# Mutating a nanobody against a bacterial DUF5615 protein

The target was a bacterial DUF5615 domain-containing protein: MKIIIDECLPKRITQFFPDDEVWTVPQIGLSGSTDKILLEELDIRNVEVFITIDGNIEYQQQFKNRVFGTIVIRAVSNHFSDLSHSKNALVEAVKNVSSGNVIRVSL

The starting binder was a 122-residue nanobody: QVQLQESGGGLVQAGGSLRLSCAASGNIFSINLFGWYRQAPGKEREFVASITDGGSTNYADSVKGRFTISRDNAKNTVYLQMNSLKPEDTAVYYCAVWEIDEETDFYTIPYWGQGTQVTVSS

This is the structural model for those sequences.
Amino acid sequence: MKIIIDECLPKRITQFFPDDEVWTVPQIGLSGSTDKILLEELDIRNVEVFITIDGNIEYQQQFKNRVFGTIVIRAVSNHFSDLSHSKNALVEAVKNVSSGNVIRVSL
Amino acid sequence: QVQLQESGGGLVQAGGSLRLSCAASGNIFSINLFGWYRQAPGKEREFVASITDGGSTNYADSVKGRFTISRDNAKNTVYLQMNSLKPEDTAVYYCAVWEIDEETDFYTIPYWGQGTQVTVSS
């Protein structure tokens, strides 16, 4: 599965998806892009899942009709150790999200 | 502060090759990601290639198969081997570096080099 991790999330989240093609926004050269440009590029590159944090890209309407599904993380803590406790929920959300839809995951 | 110095640019005939280097110096903490970007006159800066500390690479479609990014972690240096050069590759090439904040595991704001000119004549 082709998964893109937003630059506003801890890089080590990529470790949750060892069997997938996972990149961060900086790694694919889209660091500093506006929300509009970023989402358009994800469509062009046939991304399957985009993972972002609540408050970074706020409106579900921006994700409607995208070729990718979106996971929005509601942050309870900034520490990666706390995020690791929610690994299974995040992995399940990635498996279940469909194109143009949004799943919210509380961590 | 991290300081970046690009080198290896110049004038080359179409079909030729160049190798760019970018050496990072100064108060280096932990370089996680090197990137190469380029900007042609009148155009926006565009991504060329990136390489992680673990050696994973990403390339723009326009350069895949012609350009190769590599790094020497002991020298804090990234390279871009550019083969089969085309006039469309003419641009100022910029090196970029991302570090990781150890407490948050987030990328820092990237450091940018001054750029090196590559000119490909037909």

Residues are numbered sequentially along each chain, without an antibody scheme. All structures and outcomes here were predicted by computation, not measured.

The site centred on two target stretches, Cys8 to Arg12 and Trp23 to Gly29. The binder's CDR3 lay along the first through Asp105 and Phe106, while its Leu33, Phe47 and CDR2 covered the second. Binder Tyr107 touched both.

## Round 1: T104L/F106I

Introducing T104L/F106I greatly raised predicted affinity, and this variant became the parent sequence. In CDR3, Thr104 had only grazed the target, whereas Leu104 lay against target His79. Ile106 kept the phenylalanine's contacts with target Cys8 and Leu9 but not Pro10, and binder Tyr107 lost its hydrogen bond to target Thr24. Better hydrophobic fit at either position could explain the gain.

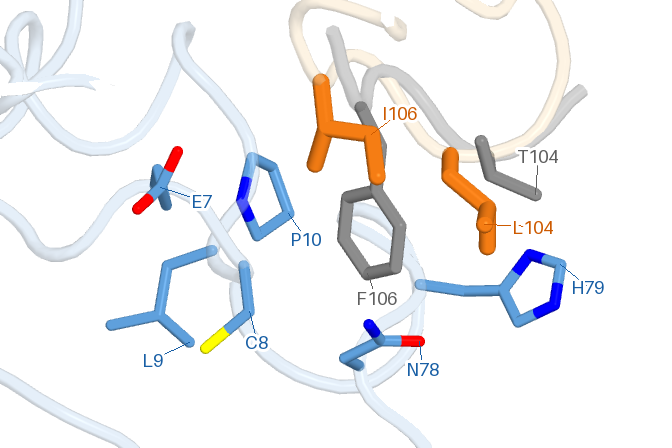
F106I and T104L near target Cys8, Leu9, Pro10 and His79, with old side chains gray, new ones orange and target residues blue. Throughout, dashed lines are the polar contacts of just the one model drawn; some don't hold up in repeat predictions, and the text doesn't count them.

## Round 2: N58Y

N58Y seemed to enhance modelled affinity and was carried forward. In CDR2, Asn58 had touched only target Ile28; tyrosine also reached Trp23 and hydrogen-bonded to Arg45. That patch probably suited a long aromatic side chain with a polar tip.

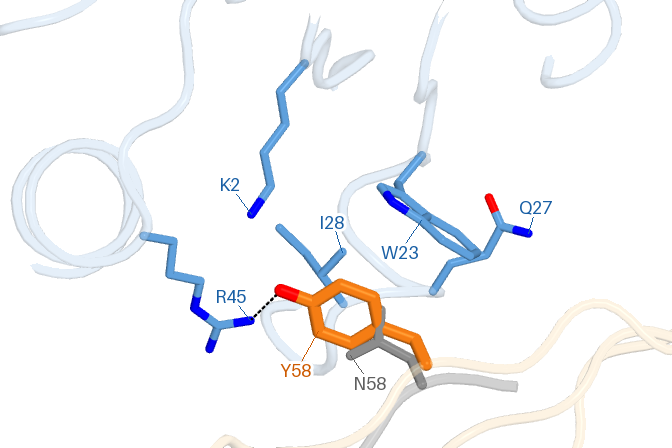
N58Y beside target Trp23, Ile28 and Arg45.

## Round 3: S50N/Y107N

With S50N/Y107N swapped in, the nanobody ended up a far weaker predicted binder, and the parent sequence stayed. Ser50 had hydrogen-bonded to the backbone of target Gln27, and Tyr107 had rested on target Lys11 and Pro26. The variant could not be placed reliably, so its contacts were unknown.

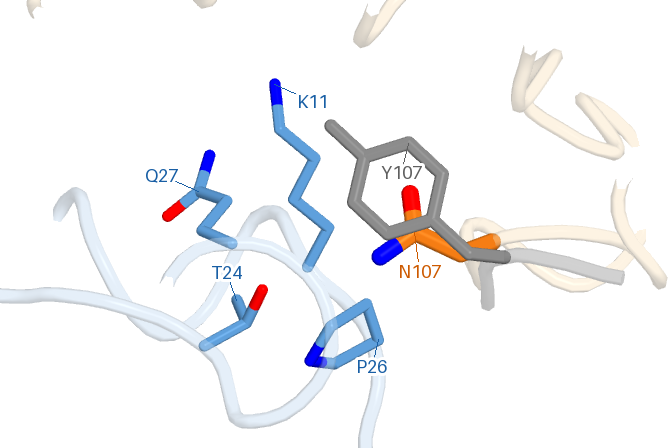
Y107N near target Lys11, Thr24 and Pro26.

## Round 4: L33M/Y58D/I106V

L33M/Y58D/I106V severely impaired computed binding and was dropped. No dependable complex emerged. Aspartate removed the ring that had covered target Trp23 and Ile28, but altered packing at target Pro26 and Gln27 (from Met33) or Cys8 and Leu9 (from Val106) may also have contributed.

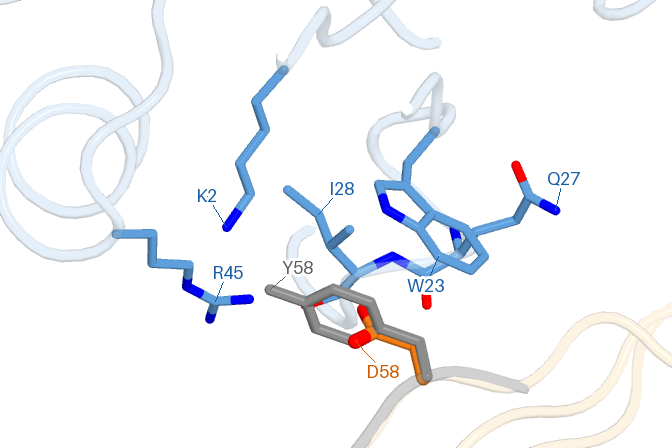
Y58D, laid onto the earlier design's pose, near target Trp23, Ile28 and Arg45.

## Round 5: Y58F/Y107V

Introducing Y58F/Y107V sharply lowered predicted affinity, and neither mutation was kept. The binding mode was uncertain. Phenylalanine lacked the hydroxyl for bonding to target Arg45, and valine was perhaps too short to span target Lys11 and Pro26.

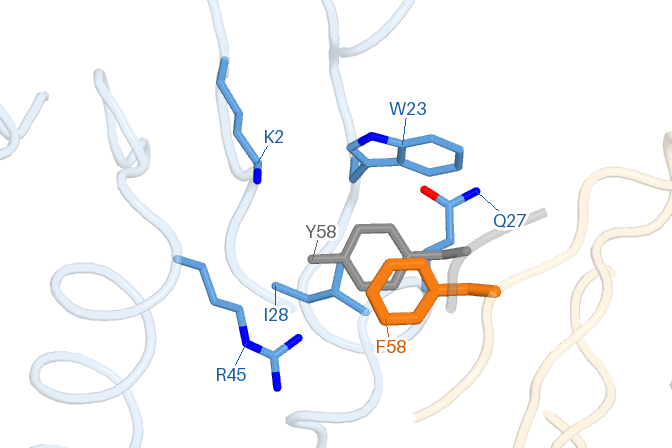
Y58F beside target Trp23, Ile28 and Arg45.

## Round 6: Y58K/I106L

Y58K/I106L appeared to diminish modelled affinity greatly and was discarded. With no trustworthy structure, the cause was conjectural: lysine may have been repelled by target Arg45, and leucine's different branching may have fitted target Cys8 and Leu9 poorly.

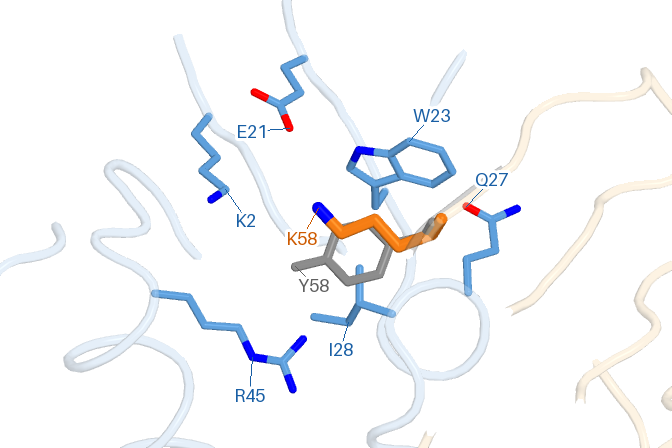
Y58K near target Glu21, Trp23 and Arg45.

## Round 7: E102P/L104T

Swapping in E102P/L104T gave a stronger predicted binder, which became the parent sequence. Neither glutamate nor proline at 102 steadily touched the target. The restored Thr104 gave up target His79 and merely brushed Pro10, and binder Glu103 lost its backbone hydrogen bond to His79. Meanwhile binder Asn32, Tyr58 and Ile106 picked up target Lys11, Gln27 and Pro10, respectively. Proline may have stiffened CDR3 favorably, though it was not tested alone.

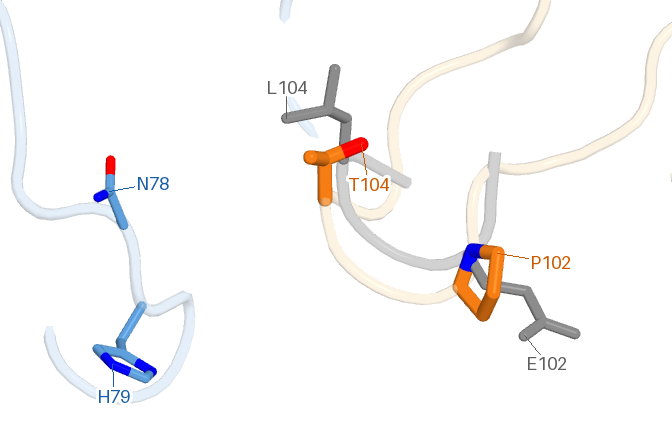
L104T and E102P with target Asn78 and His79.

## Round 8: N32D

N32D had essentially no effect on computed binding, so the parent sequence kept Asn32. Aspartate preserved this CDR1 contact with target Lys11 and added a salt bridge, whose benefit may have been cancelled by the cost of desolvating the charges.

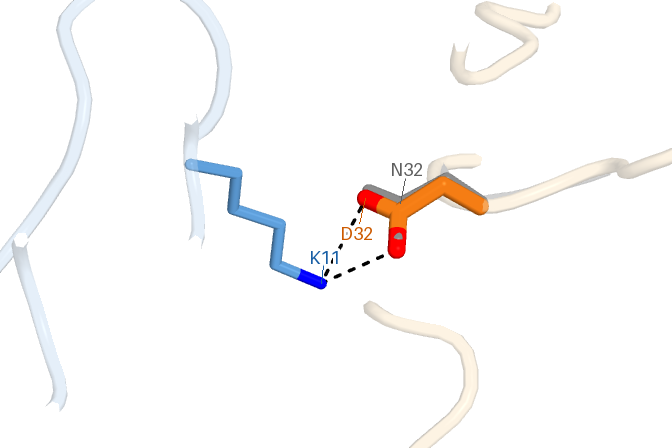
N32D beside target Lys11.

## Round 9: S56D/Y58L/Y107Q

Introducing S56D/Y58L/Y107Q cut predicted affinity steeply, and the set was dropped. The nanobody found no convincing orientation. Ser56 had only skimmed the target, so losing both tyrosines seemed the likelier cause. In this parent sequence, Tyr107 had touched target Glu7, Lys11 and Pro26 and was again hydrogen-bonded to Thr24.

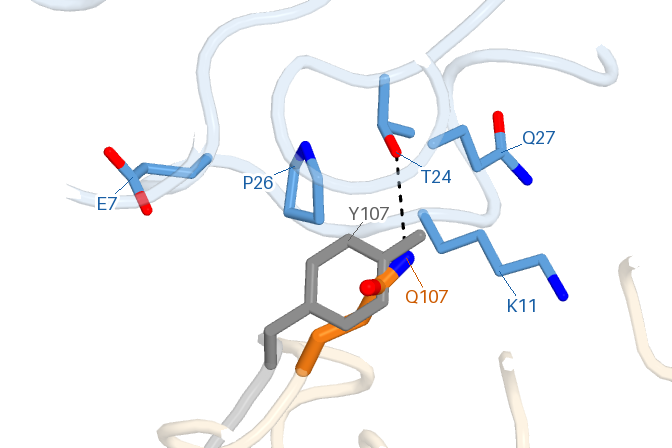
Y107Q among target Glu7, Lys11, Thr24 and Pro26.

## Round 10: N32E/S56N/Y58L

N32E/S56N/Y58L seemed to diminish modelled affinity and was not retained. Glu32 formed a salt bridge with target Lys11, and Asn56 made no lasting contact. Leu58 held target Ile28 but lost Trp23, Gln27 and the Arg45 hydrogen bond, plausibly undoing the gain of round 2.

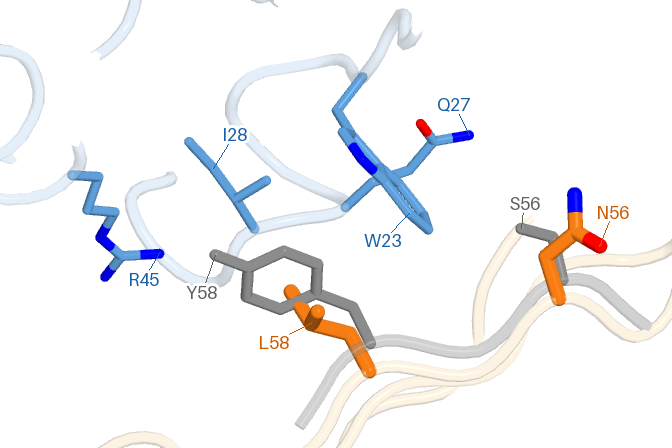
Y58L and S56N near target Trp23, Gln27, Ile28 and Arg45.

## Round 11: L33N/S50T/Y107N

With L33N/S50T/Y107N, the nanobody ended up a much weaker predicted binder and was set aside. Asn33 and Asn107 hydrogen-bonded to the target backbone at Pro26 and Glu7, respectively, but lost their predecessors' packing around Pro26. Thr50 touched target Gln27 without serine's hydrogen bond. The new polar contacts apparently could not repay these losses.

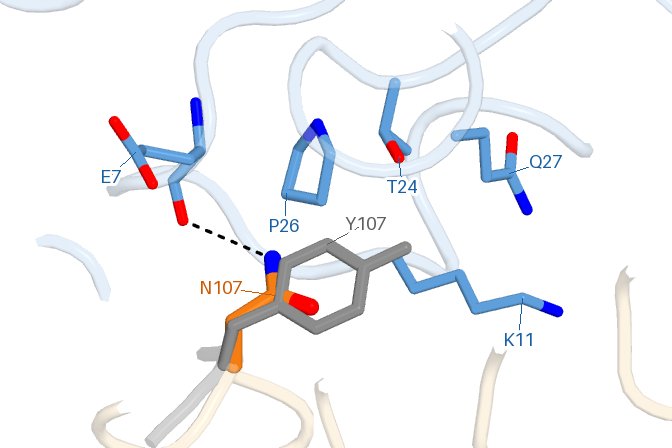
Y107N among target Glu7, Lys11, Thr24 and Pro26.

## Round 12: L33R/S56E/I100V

L33R/S56E/I100V badly impaired computed binding, leaving the parent sequence unchanged. The variant's contacts could not be assigned. Arginine put a long, charged side chain where Leu33 had met target Pro26 and Gln27, Glu56 added charge at the rim, and Val100 shortened a side chain that had touched target Lys11.

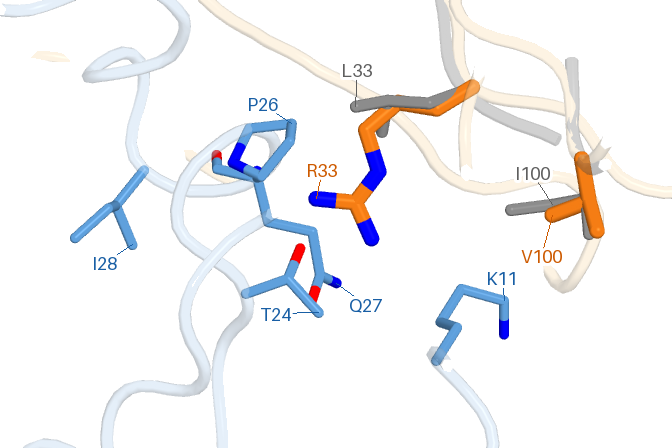
L33R and I100V, laid onto the earlier design's pose, near target Lys11, Pro26 and Gln27.

## Round 13: S50G/D105I

Introducing S50G/D105I greatly lowered predicted affinity, and the pair was discarded. No reliable arrangement was found. Asp105 had hydrogen-bonded to the backbone of target Lys11 and Arg12 and formed a salt bridge with Arg12, chemistry that an isoleucine side chain cannot supply. Gly50 also lacked the hydroxyl that had engaged target Gln27.

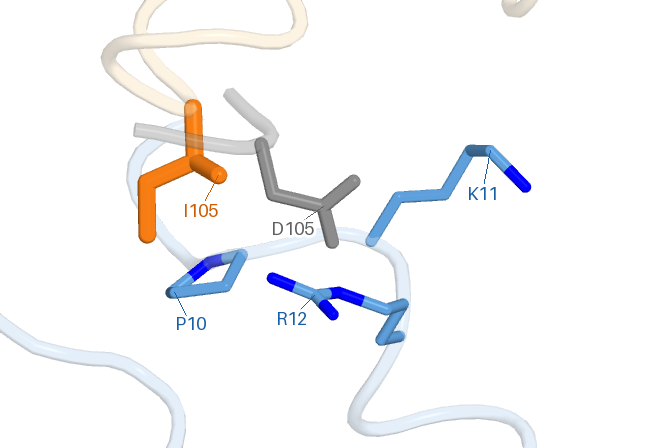
D105I, laid onto the earlier design's pose, beside target Pro10, Lys11 and Arg12.

## Round 14: N32W/Y107W

N32W/Y107W appeared to diminish modelled affinity severely and was dropped. Trp32 reached beyond target Lys11 to Thr24 and Gln27, while Trp107 kept tyrosine's packing partners but lost the hydrogen bond to Thr24. Two indoles may have crowded the same patch.

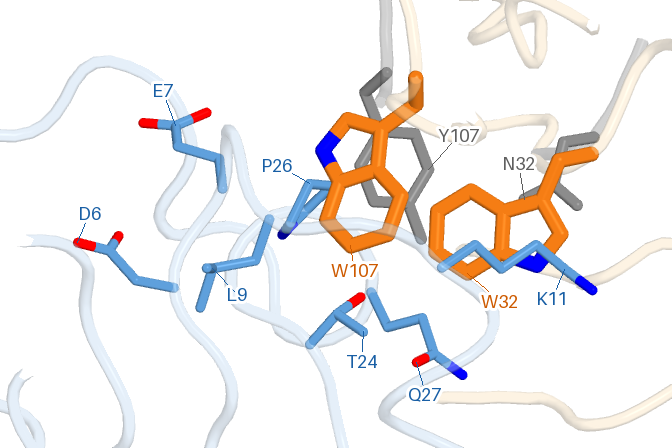
Y107W and N32W around target Lys11, Thr24, Pro26 and Gln27.

## Round 15: L33S/Y107P

Swapping in L33S/Y107P left a far weaker predicted binder, which was not kept. Its placement was unresolved. Both mutations shrank side chains that had covered target Pro26, and proline might also have distorted CDR3.

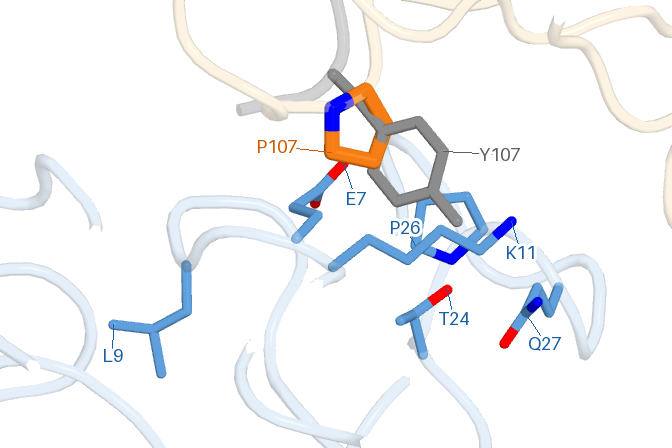
Y107P near target Glu7, Lys11, Thr24 and Pro26.

## Round 16: W98T/D105Q/I106V

W98T/D105Q/I106V strongly impaired computed binding, and the parent sequence stood. Thr98 lost tryptophan's contacts with target Pro26 and Ser31. Gln105 kept the main-chain pairing with target Lys11 and reached Phe80, but forfeited aspartate's other hydrogen bonds and its Arg12 salt bridge. Val106 retained target Cys8 and Pro10, making the other two mutations likelier causes.

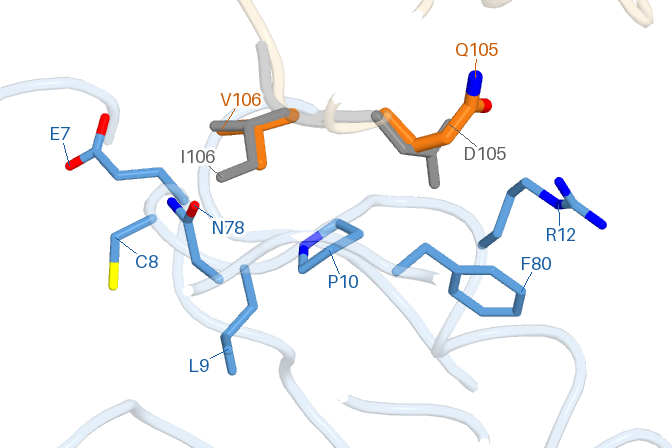
D105Q and I106V near target Cys8, Pro10, Arg12 and Phe80.

## Round 17: N32Y/G54T/T108L

Introducing N32Y/G54T/T108L raised predicted affinity, and all three entered the parent sequence. Tyr32 leaned on target Lys11 as asparagine had, while positions 54 and 108 still made no stable contact. Target Lys11 gained a salt bridge with binder Asp105 and lost contact with binder Tyr107. That shift may have helped, but the contacts did not single out a mutation.

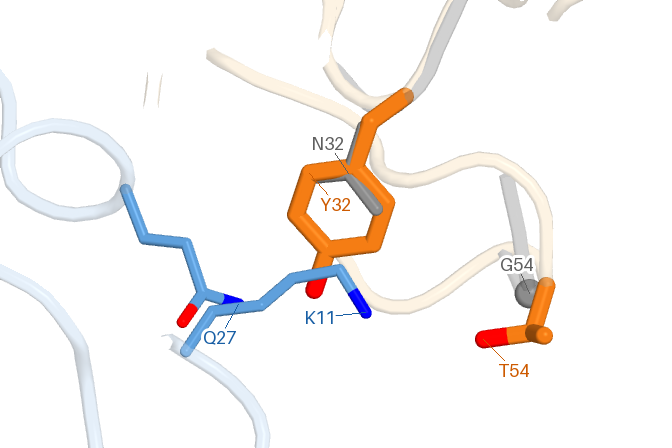
N32Y and G54T with target Lys11 and Gln27.

## Round 18: T52R/I106L

T52R/I106L seemed to diminish modelled affinity sharply and was discarded. Arg52 touched target Gln27, as threonine had. Leu106 kept target Leu9 and Pro10 but lost Cys8 and Asn78, suggesting a poorer fit, although arginine's bulk and charge could also have mattered.

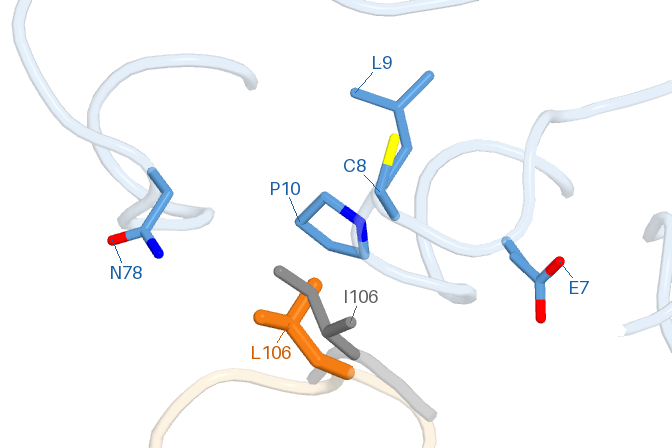
I106L beside target Cys8, Leu9, Pro10 and Asn78.

## Round 19: Y32N/Y58N/I106F

With Y32N/Y58N/I106F restoring three starting residues, the nanobody ended up a much weaker predicted binder, and the reversions were dropped. Asn32 still touched target Lys11, but Asn58 held only target Ile28, and Phe106 missed target Cys8 and Asn78. Binder Asp105 also lost its salt bridge to Lys11. The result was consistent with rounds 1, 2 and 17.

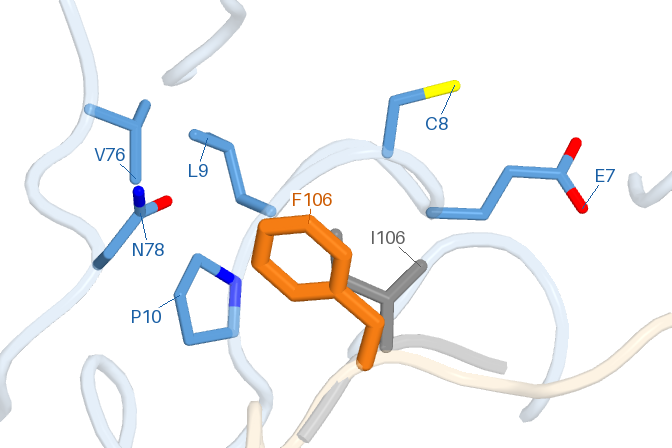
I106F beside target Cys8, Leu9, Pro10 and Asn78.

## The final design: N32Y/G54T/N58Y/E102P/F106I/T108L

The best design came from round 17, with a confidently modelled interface and far better predicted binding than the start: QVQLQESGGGLVQAGGSLRLSCAASGNIFSIYLFGWYRQAPGKEREFVASITDTGSTYYADSVKGRFTISRDNAKNTVYLQMNSLKPEDTAVYYCAVWEIDPETDIYLIPYWGQGTQVTVSS

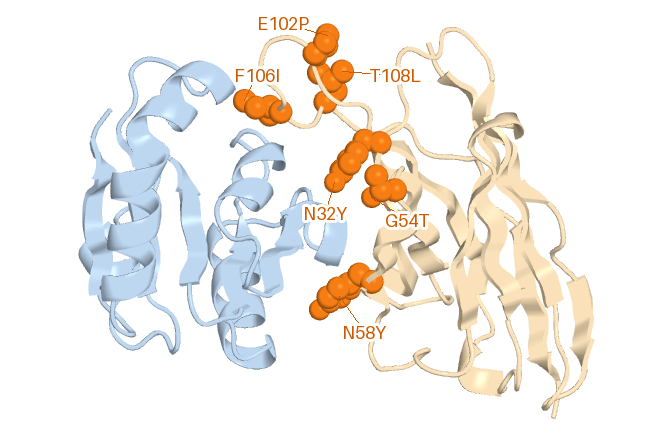
The final complex, with the target pale blue, the binder pale orange and side chains that differ from the start as orange spheres.

## What this target wants from a binder

The predictions favored three adjacent CDR3 residues: Asp105 to engage target Lys11 and Arg12, the branched hydrophobe Ile106 against target Cys8 to Pro10, and Tyr107 to cover target Pro26 and hydrogen-bond to Thr24. In CDR2 they favored Tyr58, spanning target Trp23 and Ile28 and bonding to Arg45. This was the only gain isolated by a single mutation; the other preferences were inferred from combinations.

Around target Pro26, Gln27 and Ser31, the better designs kept the binder's hydrophobic Leu33 and Trp98 and the small hydroxyl of Ser50. Binder position 32 was more permissive, accepting asparagine, aspartate or tyrosine. The predictions argued against replacing the tyrosines at 58 and 107, removing the carboxylate at 105, or trading close hydrophobic packing for new polar contacts.